The target was the ZU5 domain of the rat netrin receptor UNC5D.

Target sequence: LRTTGVFGHLGGRLVMPNTGVSLLIPHGAIPEENSWEIYMSINQGEPSLQSDGSEVLLSPEVTCGPPDMLVTTPFALTIPHCADVSSEHWNIHLKKRTQQGKWEEVMSVEDESTSCYCLLDPFACHVLLDSFGTYALTGEP

Starting minibinder: MSKREKRKRKFRKELVKLALDSLDGDEEAQEELSNYSKEELRELYEFFSKRKFSFLLEEIEKYIQ

Backbone model:
Amino acid sequence: LRTTGVFGHLGGRLVMPNTGVSLLIPHGAIPEENSWEIYMSINQGEPSLQSDGSEVLLSPEVTCGPPDMLVTTPFALTIPHCADVSSEHWNIHLKKRTQQGKWEEVMSVEDESTSCYCLLDPFACHVLLDSFGTYALTGEP
Amino acid sequence: MSKREKRKRKFRKELVKLALDSLDGDEEAQEELSNYSKEELRELYEFFSKRKFSFLLEEIEKYIQ
């Protein structure tokens, strides 16, 4: 499942209809005189993130691209999730896939000490990011 | 984490949610933001200014100035 849009210095919002996935490109994230075809996609096949038994996938695996696009300000990605946020024992993490296909931790969603920021809502997470790539949310009870 | 730090974190997340909804045109969020004190909004502004979250800063600034 994939959607695309063309964005310039003014930015804009890219929405994947009926998924809960959207991307906000703020004004100034793309330099003047530049225009980029930006895309989002959701992995519809087998999940590439493999749990080791304690961590489970809580969201679709969402890709924002092109992966090499330079952004000069953070942007916002909204990802739906199925976590029961009333549980005080859920440890939820934002993960990013490397180019080698490994999944690495970006942050715990409660972390406020990194350059990124997460706002966890009951049915979605709003993630403030500084680079494009493939992201997902995982959790441990 | 101390009780005070937990309250500050909850406060920041509530305000960030309101700011994001305000950016989407949610009139209830815009009204609620207008009812916060300027000191409260200025604290949120300072927290995010070092992270360069310009779209949040611009939205919050509407209610400080």

All structures and effects on binding here were computational predictions, not measurements.

In round 1, the predicted effect of Arg9→Asn/Lys17→Ile/Arg51→Lys on binding was strongly detrimental. The binder's Arg9 had formed salt bridges with target Glu110 and Glu112, Lys17 had paired with target Asp121, and Arg51 had hydrogen-bonded to the target backbone at Glu112 and Thr114. The mutant could not be placed reliably, perhaps because it offered less positive charge to an acidic surface. The start remained the working design.

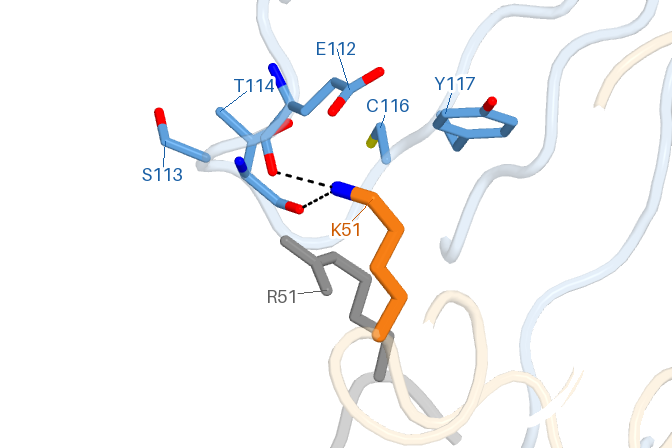
Arg51→Lys near target Glu112 and Thr114, with the old side chain gray, the new one orange and target residues blue. The close-ups each come from a single predicted structure, whose polar contacts are dashed; the text follows the consensus of the predictions, so the two can differ.

Round 2, Arg9→Lys/Lys17→Arg/Phe47→His/Ile64→Leu, was predicted to destabilize the complex and was dropped. Lys9 kept only the backbone hydrogen bond to target Glu110, while Arg17 still paired with target Asp121. His47 hardly reached target Glu112, against which the larger phenylalanine had rested, and binder Arg51 shifted its hydrogen bonding to target Ser113. Leu64 made no lasting contact. A looser hold around the target's acidic loop was a plausible cause.

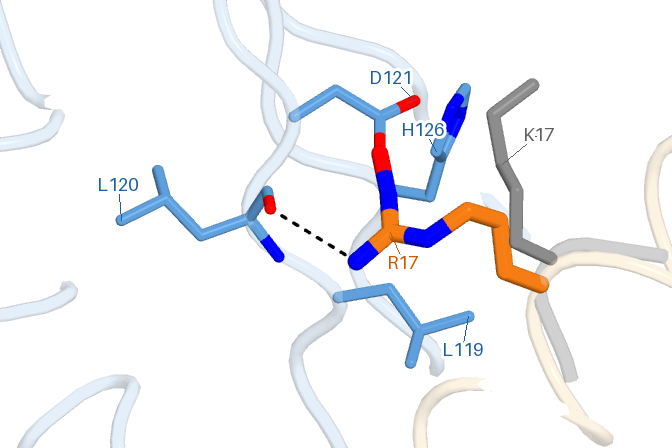
Lys17→Arg beside target Leu119, Leu120 and Asp121.

In round 3, Arg9→Trp/Lys17→His/Phe55→Met sharply decreased the binder's predicted affinity and was discarded. With no dependable pose, the new contacts could not be read. Tryptophan is uncharged and histidine mostly so, which suggested that the salt bridges from binder positions 9 and 17 had again been sacrificed.

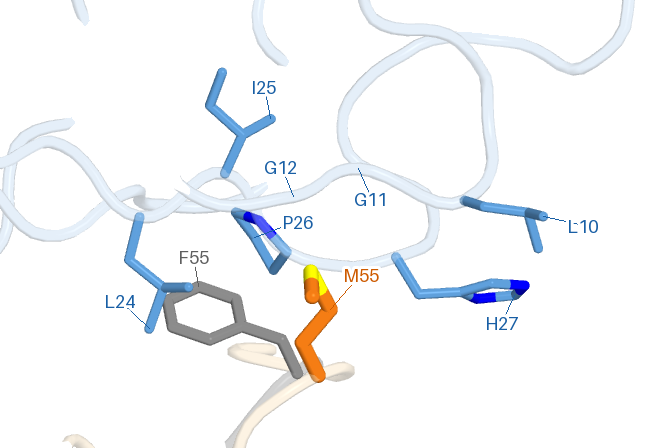
Phe55→Met near target Leu24, Pro26 and His27, with the old binder laid onto the new pose.

The computed effect of Arg9→Lys/Lys17→Arg/Phe55→Met in round 4 was slightly favorable, and this became the working design. Both positive charges survived, with Lys9 pairing with target Glu110 and Arg17 with target Asp121. Met55 kept the phenylalanine's contacts with target Leu24, Pro26, Phe75 and Leu128 and also reached Ala76. A flexible side chain may have fitted this hydrophobic patch better than a rigid ring, although that mutation was never tested alone.

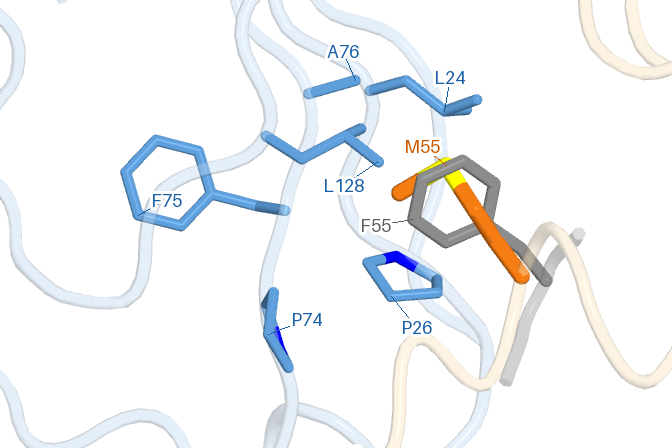
Phe55→Met among target Leu24, Pro26, Phe75, Ala76 and Leu128.

Round 5, Asp24→Glu/Glu31→Ala/Lys52→Arg, left the modelled stability of the complex about unchanged and was not kept. The longer Glu24 preserved the salt bridge to target Arg13 and also lay against it. Arg52 added a hydrogen bond to the backbone of target Thr72 while its own backbone still bonded to target Thr73. Binder position 31 stayed out of the interface. The extra contacts brought no evident benefit.

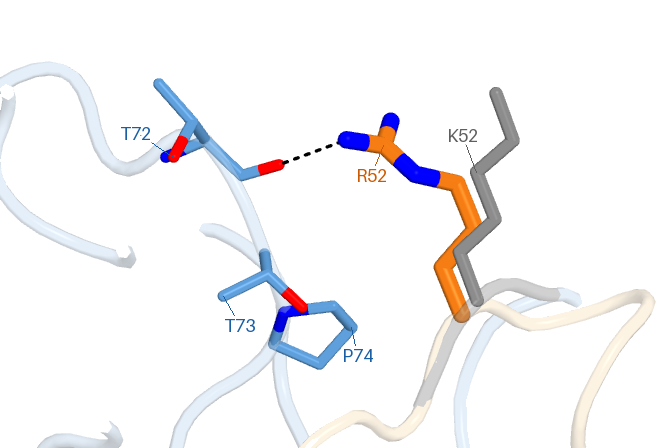
Lys52→Arg beside target Thr72, Thr73 and Pro74.

In round 6, Asp21→Lys/Asp24→Glu/Glu32→Arg/Lys52→Arg did not appreciably alter predicted affinity, so the working design stood. Glu24 again paired with target Arg13 and Arg52 reached target Thr72, though binder Arg51 lost its bond to target Thr114. Neither charge reversal, at binder position 21 or 32, found a target partner, suggesting that positive charge needed specific placement to help.

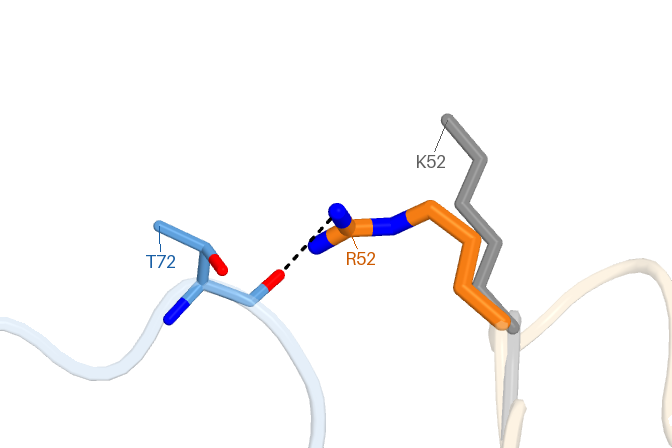
Lys52→Arg next to target Thr72.

The predicted effect of Lys52→Phe/Phe53→Val/Met55→Trp in round 7 was severely detrimental, and the set was rejected. Binder Phe53 had nestled among target Pro74, Ser115, Cys116, Tyr117 and Leu128, next to the patch occupied by Met55. No trustworthy pose emerged for the mutant. Shrinking one hydrophobic anchor while enlarging the other may have spoiled the fit.

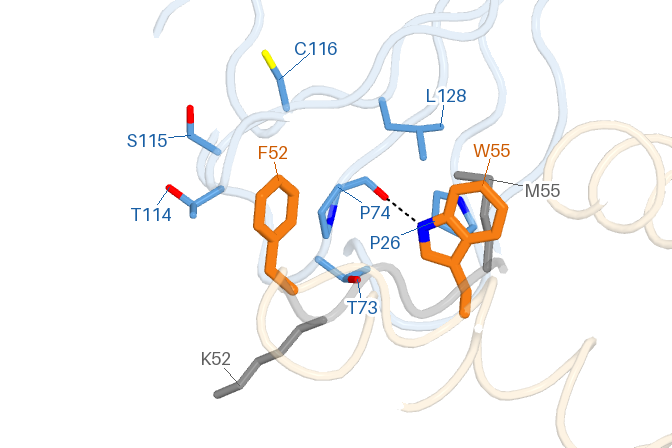
Met55→Trp and Lys52→Phe with target Pro26, Thr73, Pro74 and Leu128.

Round 8, Asp24→Glu/Lys52→Arg/Glu58→Asp/Ile64→Leu, slightly stabilized the modelled complex, and all four mutations entered the working design. Glu24 held target Arg13, Arg52 bonded to the backbone of target Thr72, and binder Arg17 gained packing against target Asp121. Asp58 and Leu64 had no persistent target contacts. Since the mutations at 24 and 52 had already appeared in neutral rounds, the contacts did not clearly explain this small gain.

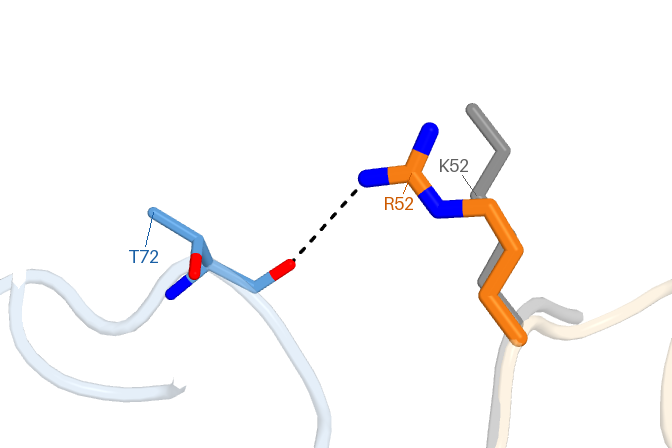
Lys52→Arg shown with target Thr72.

In round 9, Lys9→His/Arg51→Ser/Arg52→Trp greatly decreased expected affinity and was discarded. The replaced side chains had supplied a salt bridge to target Glu110 and hydrogen bonds to the target backbone at Glu112, Thr114 and Thr72. The mutant's placement was uncertain, but removing these long, positively charged donors together probably cost too much.

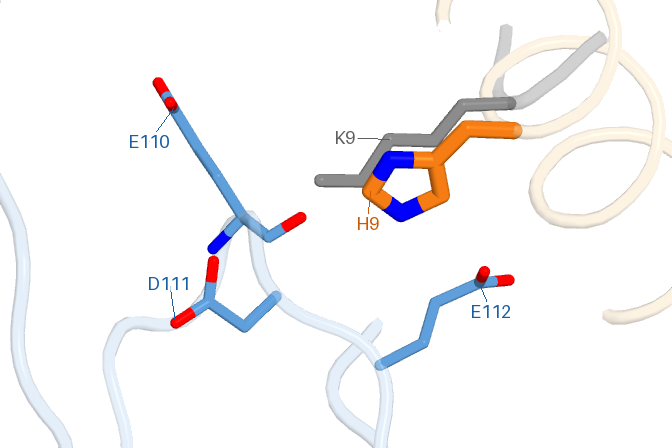
Lys9→His near target Glu110, Asp111 and Glu112.

The computed effect of Glu24→Asp/Ser54→Thr/Met55→Phe in round 10 was detrimental, so none carried forward. Asp24 still paired with target Arg13, and Thr54 preserved serine's hydrogen bond to target Thr73. Phe55, however, touched only target Pro26 and Leu128, giving up Leu24, Phe75 and Ala76. Poorer packing there was a likely contributor, although binder Lys9 also lost its salt bridge to target Glu110.

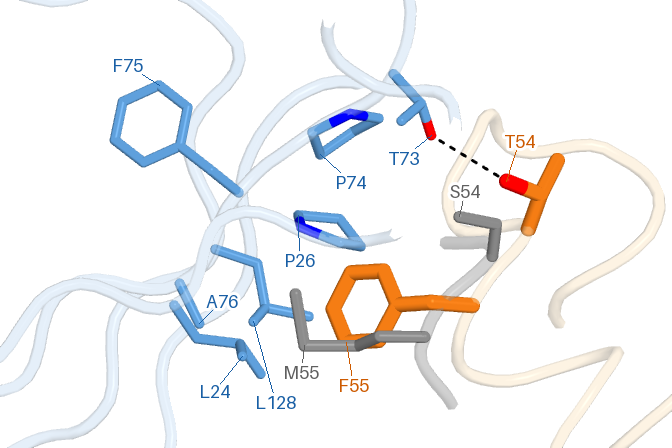
Met55→Phe and Ser54→Thr with target Pro26, Thr73, Phe75 and Leu128.

Round 11, Lys9→Tyr/Arg51→Asn/Met55→Trp, destabilized the predicted complex and was dropped. Tyr9 kept the backbone hydrogen bond to target Glu110 but could not form the salt bridge. The short Asn51 rested on target Thr114 without arginine's hydrogen bonds. Trp55 bonded to the backbone of target Pro74 yet lost target Leu24, Phe75 and Ala76, again hinting that a ring suited this patch less well.

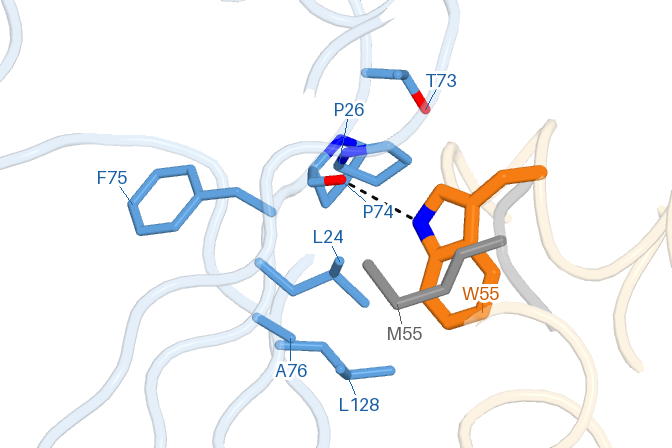
Met55→Trp among target Leu24, Pro26, Pro74 and Leu128.

In round 12, Ser22→Ala/Glu24→Asp/Lys62→Pro left predicted affinity essentially unaltered and was not adopted. Binder positions 22 and 62 had no stable target contact before or after, and Asp24 maintained the salt bridge to target Arg13. Either acid seemed adequate there, while packing around target Tyr117 and Leu119 merely reshuffled.

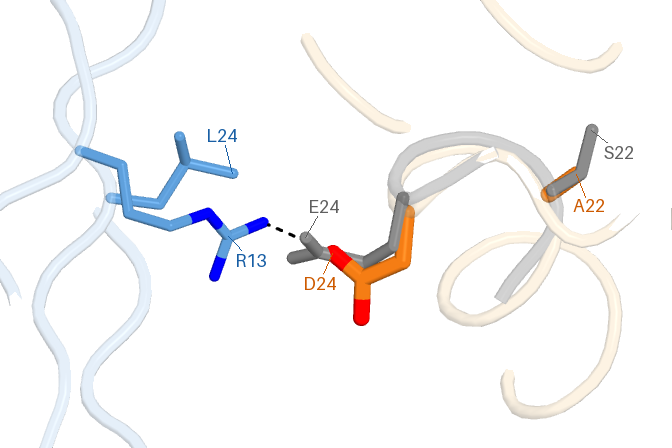
Glu24→Asp and Ser22→Ala with target Arg13 and Leu24.

The modelled effect of Lys9→Arg/Arg17→Lys/Arg52→Lys/Met55→Phe in round 13 was unfavorable, leaving the working design in place. Arg9 paired with target Glu110 and Asp111, and Lys52 traded its hydrogen bonds for a salt bridge to target Asp130. Meanwhile, binder positions 17 and 24 lost their bridges to target Asp121 and Arg13, and Phe55 missed target Leu24, Phe75 and Ala76. The new ion pairs apparently did not repay those losses.

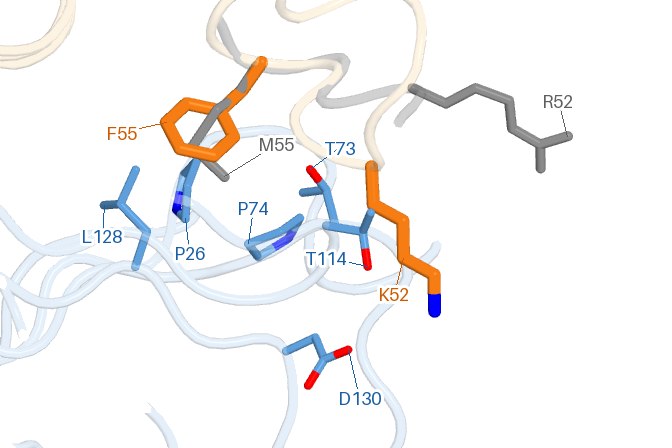
Met55→Phe and Arg52→Lys near target Pro26, Leu128 and Asp130, with the old binder laid onto the new pose.

Round 14, Arg7→His/Lys9→Arg/Leu33→Ile/Asp58→Glu, was computed to destabilize the complex and was set aside. Arg9 formed salt bridges with target Glu110 and Glu112, Glu58 just grazed target His27, and His7 and Ile33 stayed off the interface. Binder Arg17 lost some packing against target Asp121, but the contacts offered no convincing explanation.

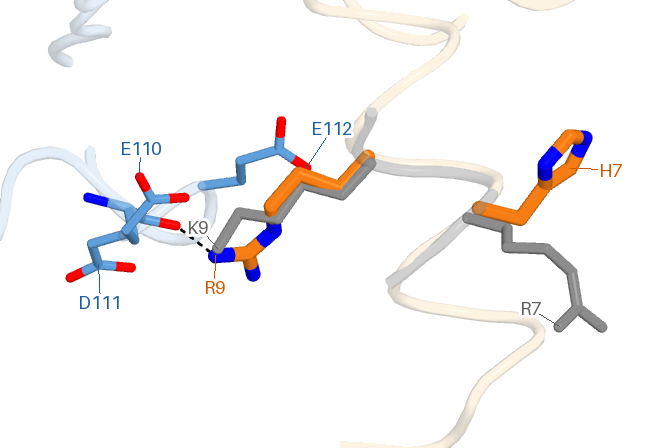
Lys9→Arg and Arg7→His with target Glu110, Asp111 and Glu112.

In round 15, Lys6→Arg/Phe11→Val/Leu18→Asn increased the binder's predicted affinity and was kept. None of these positions consistently touched the target before or after. Elsewhere, binder Val16 gained contact with target Leu119, while some packing against target Glu110, Asp121 and Leu24 was lost. An indirect effect on how the first helix sat was possible, but the contacts did not account for the gain.

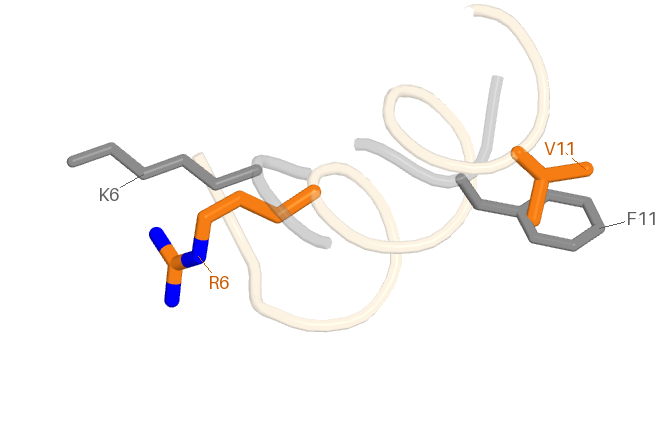
Lys6→Arg and Phe11→Val, with no target residue close enough to be drawn.

That design was the best overall, predicted to bind far better than the start, with moderate confidence in its interface. It carried Lys6→Arg/Arg9→Lys/Phe11→Val/Lys17→Arg/Leu18→Asn/Asp24→Glu/Lys52→Arg/Phe55→Met/Glu58→Asp/Ile64→Leu.

Final sequence: MSKRERRKKKVRKELVRNALDSLEGDEEAQEELSNYSKEELRELYEFFSKRRFSMLLDEIEKYLQ

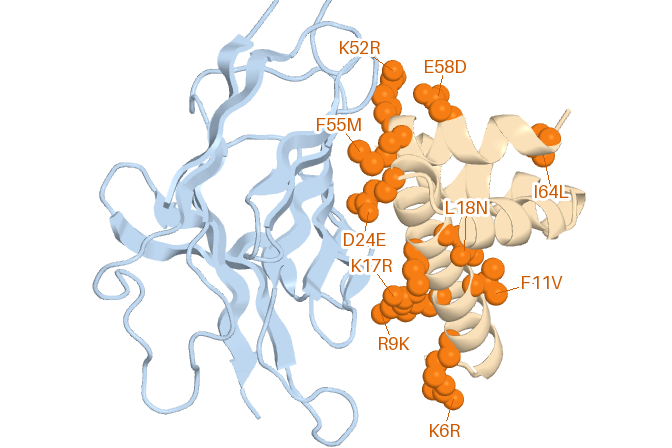
The whole final complex, with the target pale blue, the binder pale orange and side chains that differ from the start as orange spheres.

Overall, the predictions favored a binder with well-placed charges around a hydrophobic center. On the first helix, that meant Lys9, Arg12 and Lys13 facing target Glu110 and Glu112, Arg17 facing target Asp121, and either acid at position 24 facing target Arg13. Binder Arg51 bonded to the target backbone at Glu112 and Thr114, while the backbone of position 52 and a small hydroxyl side chain at 54 engaged target Thr73. In the center, binder Val16, Phe48 and Phe53 covered target Tyr117, and flexible Met55 was the favored occupant beside target Pro26, Phe75, Ala76 and Leu128.

The predictions disfavored combinations that removed the positive charge at binder position 9 or 17, replaced Arg51, shrank Phe47 or Phe53, or swapped Met55 for an aromatic residue. Because mutations always came in groups, each of these single-position preferences remained an inference.